# A nanobody against a UspA domain-containing protein

The target was a UspA domain-containing protein from an unclassified Escherichia.

Target sequence: MYRNIVIPVNVFSRDDREQAFLHAQFFANVSSGHVHLLGFIPEYLRVLERGYISDMHRFKEGLRGQAVCRLAHIAEQLVLPEGFIHTYVHFGTLPEGIKELAEQQLADVIVLGATQELGFIDMLRQFSVPLLVI

Starting nanobody, numbered sequentially along the chain: QVQLVESGGGLVQAGGSLRLSCAASGSISSIYAMGWYRQAPGKQRELVAVITRGGISDYADSVEGRSTISSDNAKNTVYLQLSSLKPEDTAVYYCNALLELPSGLYSFERYWGQGTQVTVSS

A model of the two together, with the target as the first chain:
Amino acid sequence: MYRNIVIPVNVFSRDDREQAFLHAQFFANVSSGHVHLLGFIPEYLRVLERGYISDMHRFKEGLRGQAVCRLAHIAEQLVLPEGFIHTYVHFGTLPEGIKELAEQQLADVIVLGATQELGFIDMLRQFSVPLLVI
Amino acid sequence: QVQLVESGGGLVQAGGSLRLSCAASGSISSIYAMGWYRQAPGKQRELVAVITRGGISDYADSVEGRSTISSDNAKNTVYLQLSSLKPEDTAVYYCNALLELPSGLYSFERYWGQGTQVTVSS
């Protein structure tokens, strides 16, 4: 049933992910499913509004490296078989990243933490993919 | 498409040091980062350290302050220096490479070496 699960992750936040990860790994384990961690970086968008393009390129590449390293740590919090955890770095808005990844990976569910912003109401109305807010 | 060959493992006394090496070959142009994981008997595999081609690195809490990851990008080789070794560092150490896939999302595929045994005697 749940073969492809998308979990958005604020890469540099200390947000509590425990319940989202526990539910996601339960669904993945019972379905032999994959978890796709969509790392998003709201800090980049905040700086983009104020920065110059040339500085933004170097800044973005530094953030990408930090995000990759941070996501390697975050992925270890999931207990799943080898090859069933995938990570992605996204610099755009969170709804754009969720839409793109869910379409690309044929997601069955998107798992959100209860403490995340729920400004995705319009995205919910546009997607047929179930959302689970935990 | 990528082959990872680890070396430098072995038996060492507690308090000792080891330097692990991992050389990558094959379709190496897409490698974005390399790192080290370890798996002790009966335990889940865990991250030890990771380094990007740009030189950005990170470490697991359990080895922070006792380890250094470094790279020689010209040789596509990464090194893990472990010091002040403890019996709980006994594990199979796996080299890992993250290959960047073409995508609108910066996505990565993981490749693994066969592992090298590190045994720390008390």

All structures and binding outcomes described here were computed, not measured.

## The target helix around G65 and the neighbouring strand

The first design combined Y32G in CDR1, V50S in CDR2 and F108W in CDR3. With these substitutions, the nanobody was predicted to bind far more loosely than the starting template, and it could not be placed reliably. Binder Y32 had covered target R64, G65 and V68, hydrogen-bonding to the G65 backbone, while V50 met target C69 and F108 met V68. Stripping away the tyrosine ring probably hurt, although all three changes affected the same helix.

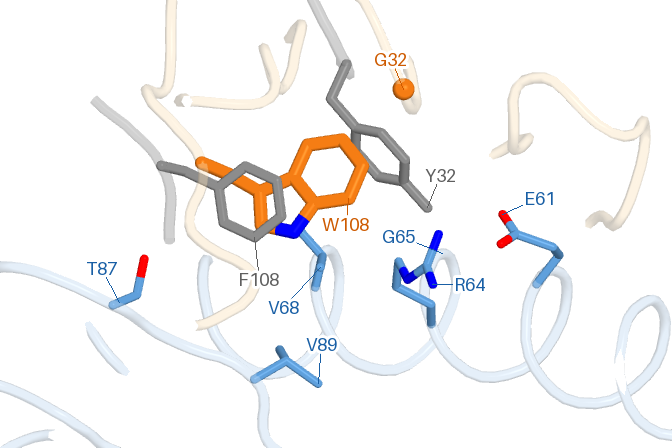
F108W and Y32G beside target R64, G65, V68 and V89, with old side chains gray, new ones orange and target residues blue. Throughout, dashed lines are the polar contacts of just the one model drawn; a bond that most other predictions lack is treated as absent in the text.

The design with I56V, E100D and Y106R was modelled as much looser than the template, with no dependable binding position. Binder E100 had formed a salt bridge with target R64, and Y106 had rested against target K60, R64, V89 and F91. Shortening the acid while bringing arginine near two basic residues may have upset the local charge balance.

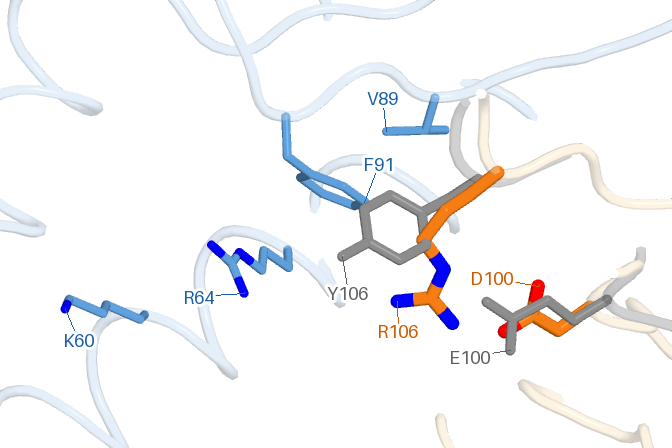
Y106R and E100D with target K60, R64, V89 and F91.

Once S103H, L105F and F108I were made in CDR3, the expected grip was far weaker than the template's. Binder L105 had nestled among target L38, Y88, H90, E100 and L101, whereas S103 only grazed target Q104. A rigid ring may have fitted the leucine's site poorly, but the new complex was too uncertain to confirm this.

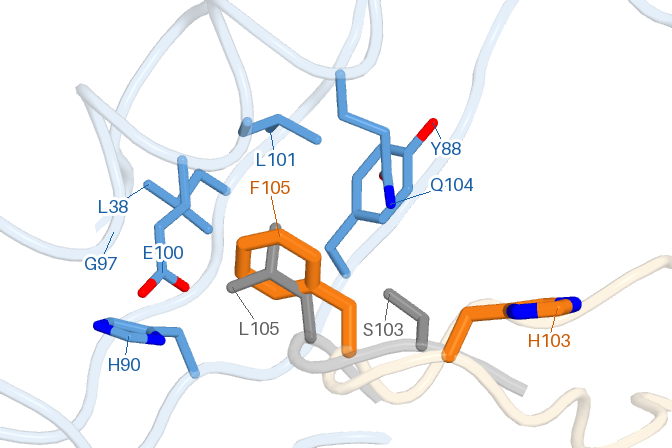
L105F and S103H with target L38, Y88, H90, L101 and Q104.

Together, Y32D, I56T and Y59T were predicted to be strongly unfavorable, and no trustworthy arrangement emerged. Binder I56 in CDR2 had lain over target G62, G65 and Q66, while Y59 had no consistent partner. Glycines leave a helix surface open to close packing, which the smaller, more polar replacements at 32 and 56 plausibly covered less well.

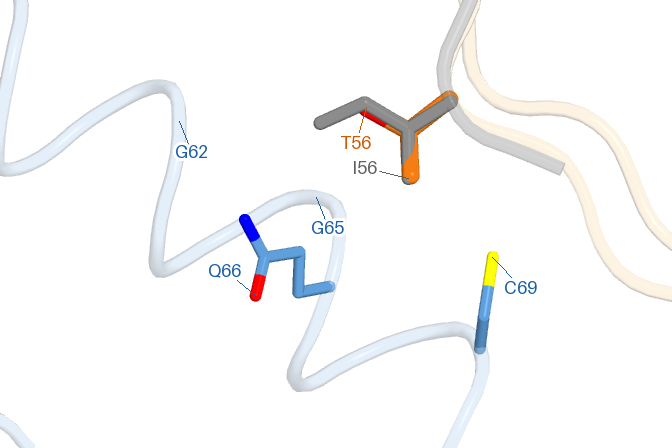
I56T with target G62, G65, Q66 and C69.

For Y32W with V50K, the calculation estimated greatly diminished binding and left the orientation unresolved. Tryptophan kept an aromatic surface but lacked tyrosine's shape and hydroxyl, while lysine put a long, charged chain where valine had met target C69. Either could have disturbed the fit.

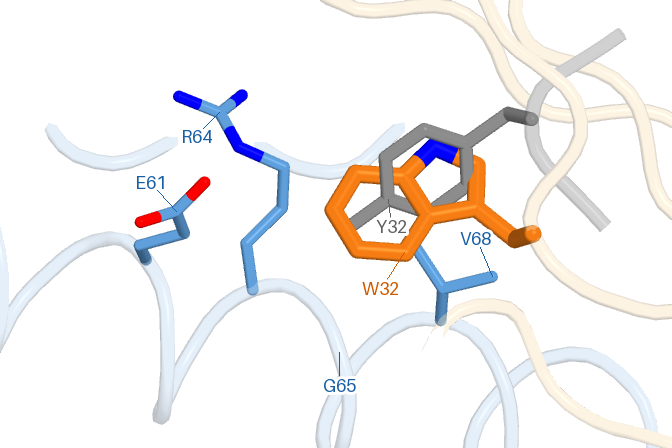
Y32W with target E61, R64, G65 and V68.

Evaluated next, S57F with F108T gave much weaker computed binding than the template and no reliable complex. Binder S57 had only brushed target C69, and F108 had leaned on target V68. The effect of added bulk in CDR2 could not be separated from that of the lost CDR3 ring.

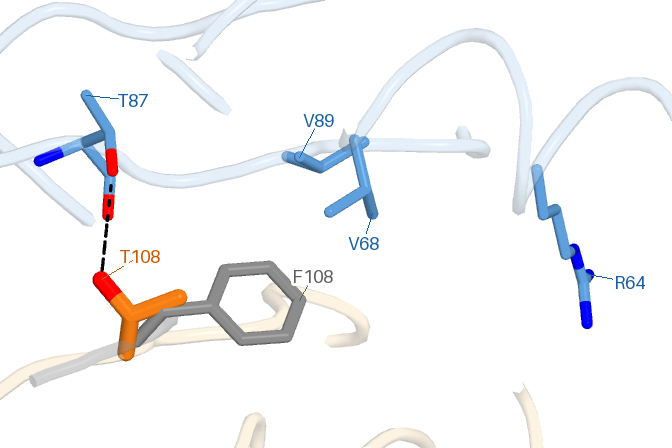
F108T with target R64, V68, T87 and V89.

## CDR3 and its surroundings

With S30G, I56V and Y106F, the nanobody was predicted to bind more tightly, and this design became the template. Position 30 made no lasting contact in either form, and V56 still covered target G65 and Q66 but no longer G62. F106 kept its packing and backbone hydrogen bond with target V89, exchanging K60, R64 and F91 for V68, while binder L105 lost target H90. Removing the hydroxyl may have suited the two nonpolar target valines, although no substitution was tested alone.

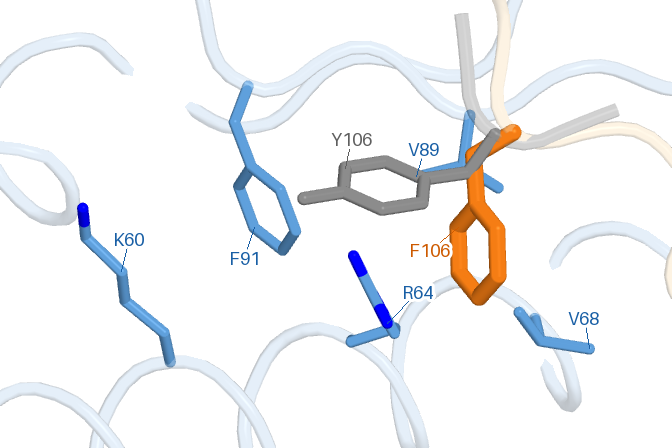
Y106F with target K60, R64, V68, V89 and F91.

The CDR3 pair L98K and S103G was modelled as far tighter than that template and was carried forward in its place. K98, like the leucine, only skimmed target V68 and A72, and G103 came lightly against target Q104. Elsewhere, binder Q44 gained a hydrogen bond to the target E76 backbone, L47 met A72 and D58 met C69, while F108 lost a backbone hydrogen bond to target T87. The direct contacts did not explain so large a gain; the nanobody may have settled differently as a whole.

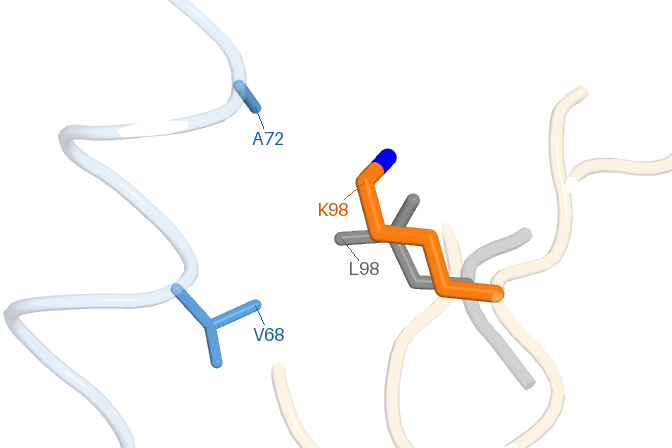
L98K with target V68 and A72.

After Y32D, G104F and F106V, the expected grip was much looser than the template's. Binder D32 and E100 both gained salt bridges to target R64, but the tyrosine's packing and hydrogen bond disappeared. V106 retained the backbone bond to target V89 without the ring's packing on R64 and V89, and F104 met target E100 as L105 lost it. The new charge pairs apparently could not replace aromatic coverage.

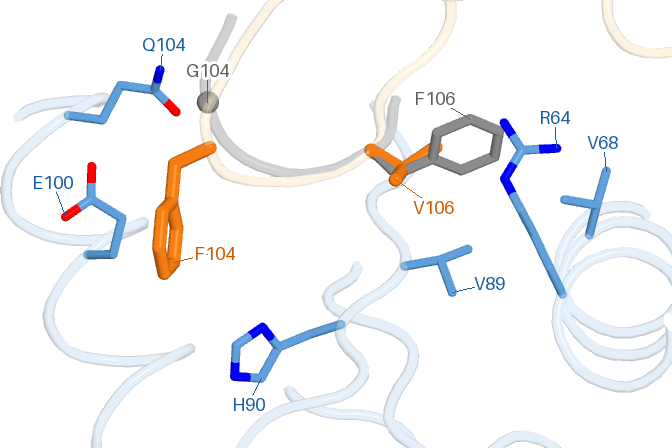
F106V and G104F with target R64, V89, E100 and Q104.

The combination of I31L, K98E and F108T was predicted to be roughly neutral, so the template was kept. Position 31 remained without a regular partner, and E98 skimmed target V68 and A72 as lysine had. T108 gave up the ring's contact with V68 and just reached target T87, suggesting that this ring was dispensable in this particular setting.

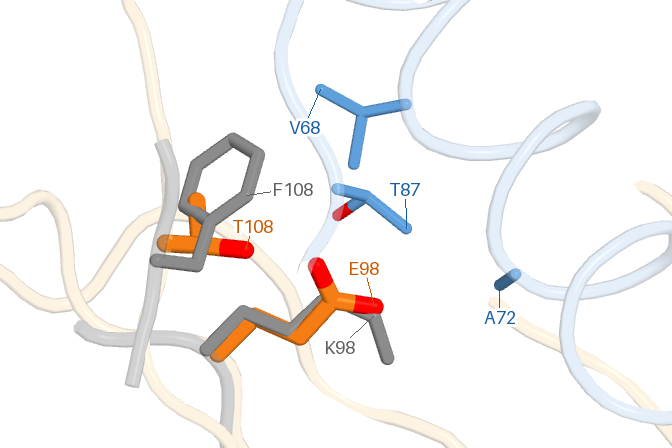
K98E and F108T with target V68, A72 and T87.

When I31L and K98E came with E109R instead, estimated binding fell sharply and no credible placement was found. Binder E109 had made no sustained contact, so no broken bond at that position explained the result. Reversing two CDR3 charges might have altered the loop's shape, but this design also lacked the preceding one's F108T, so E109R could not take sole blame.

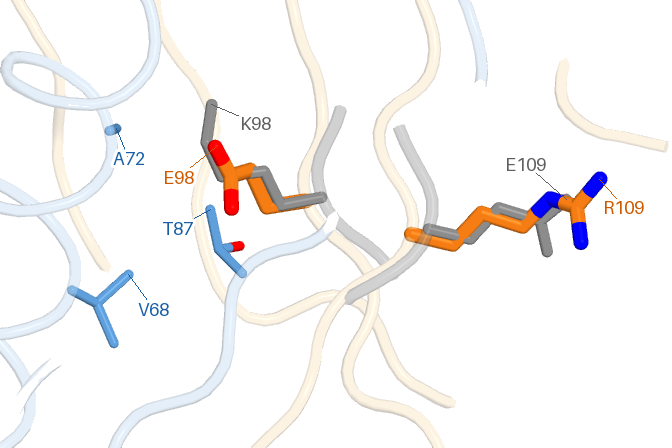
K98E and E109R with target V68, A72 and T87.

## The acidic patch and the ends of CDR3

On evaluation, G104N, S107K and R110D gave weaker computed binding than the template. N104 gained a hydrogen bond and packing with target E100, and K107 lay against target Y88 as serine had. D110, however, lost the arginine's salt bridges to target E76 and E82. Binder Y37 and R45 also parted from E76, and binder E46 brought a like charge close to it. Disruption of this acidic patch probably outweighed the gains, which included a salt bridge from binder E100 to target R64 and contact between F106 and target F91.

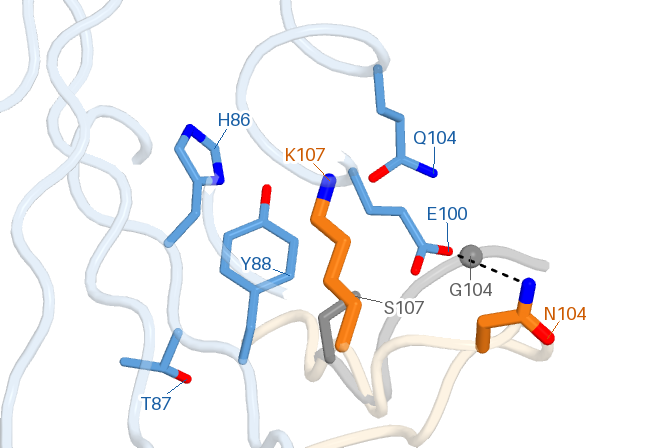
S107K and G104N with target Y88, E100 and Q104.

With K98E and L101Q, the nanobody was predicted to bind far more loosely. Binder position 101 had no persistent contact before or after. E98 lost the lysine's light touch on target V68 and A72, and Q44 lost its hydrogen bond to the target E76 backbone. These modest changes explained little of the drop, which may have arisen indirectly through the loop.

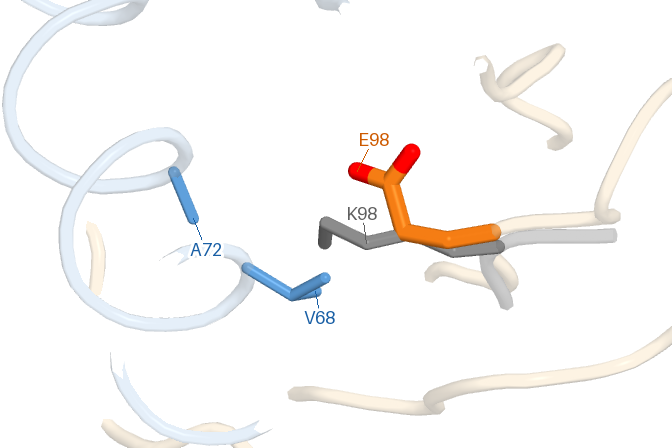
K98E with target V68 and A72.

## The pocket around target Y88

Once V56N, S57V and L105W were introduced, the expected grip was far weaker than the template's. W105 kept the leucine's partners and added target L38, G97 and Q104, hydrogen-bonding to the last. Meanwhile N56 lost target Q66, V57 left C69, Y32 lost R64, and both Q44 and R45 lost their bonds to E76. The larger ring may have tilted the nanobody off the helix, or the CDR2 changes may have loosened it directly. Richer contact at one site had come with losses across the interface.

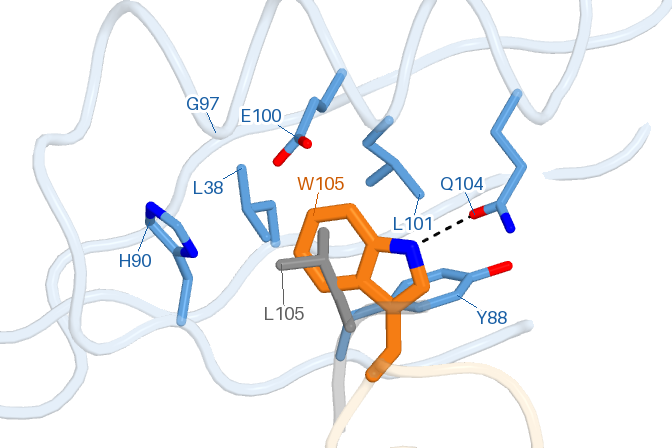
L105W with target L38, Y88, H90, G97, E100, L101 and Q104.

## The helix face around target V68

The design pairing I28T with K98E was modelled as much looser than the template. Position 28 in CDR1 had no stable partner in either form, and E98 again drew away from target V68 and A72. Binder R110 lost its salt bridge to target E82, although Q44 gained contact with V79. The recurring losses suggested that glutamate at 98 was a liability, though a conditional one, since it had been tolerated alongside I31L and F108T.

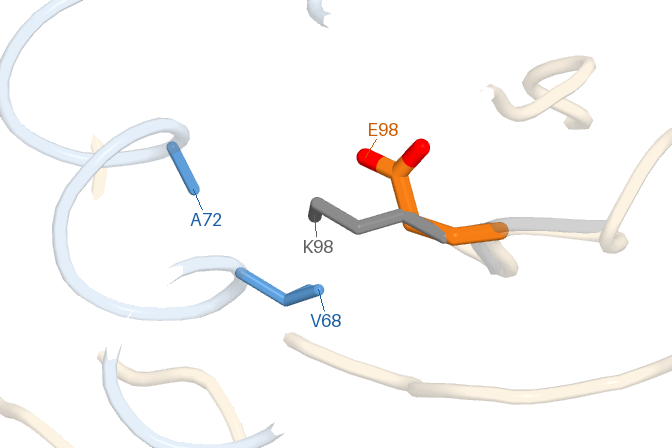
K98E beside target V68 and A72.

Y32N, Y59H and F108V were together predicted to be highly unfavorable, leaving the bound geometry undetermined. Binder Y59 had only grazed target H73, whereas Y32 and F108 had both rested on V68. Since a small residue at 108 had once been tolerated, losing Y32 seemed the likeliest cause, though it was not isolated.

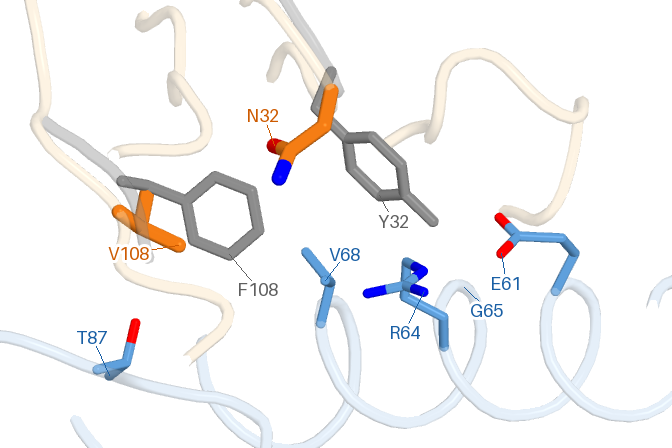
Y32N and F108V with target R64, G65, V68 and T87.

## The whole interface

The best design carried S30G, I56V, L98K, S103G and Y106F. It was predicted to bind far better than the starting nanobody, through a confidently modelled interface.

Final sequence: QVQLVESGGGLVQAGGSLRLSCAASGSISGIYAMGWYRQAPGKQRELVAVITRGGVSDYADSVEGRSTISSDNAKNTVYLQLSSLKPEDTAVYYCNAKLELPGGLFSFERYWGQGTQVTVSS

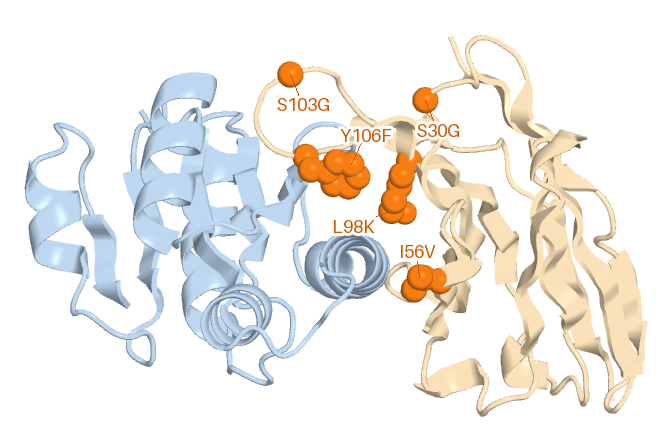
The final complex, with the target pale blue, the binder pale orange and side chains that differ from the start as orange spheres.

Along the target helix, the predictions favored tyrosine at binder position 32, covering R64, G65 and V68 and bonding to the backbone. Every design that replaced it fared far worse, though always with other substitutions. Compact V50, T52 and V56 continued that surface, with L47 and D58 reaching target H73. At the strand, they favored phenylalanine at 106, backbone-paired with target V89 and ultimately resting on V89 and R64, and leucine at 105, seated among target Y88, H90, E100 and L101. Opposite target E76 and E82, they favored arginines at binder positions 45 and 110, supported by framework Y37, Q44 and W112.

The predictions also favored lysine at 98 together with glycine at 103, despite their slight contacts. They went against designs with an acid at 110, most with an acid at 98, and those with an aromatic ring at 105 or no ring at 106. Overall, they favored keeping helix, strand and acidic patch engaged together over adding contacts at any one site.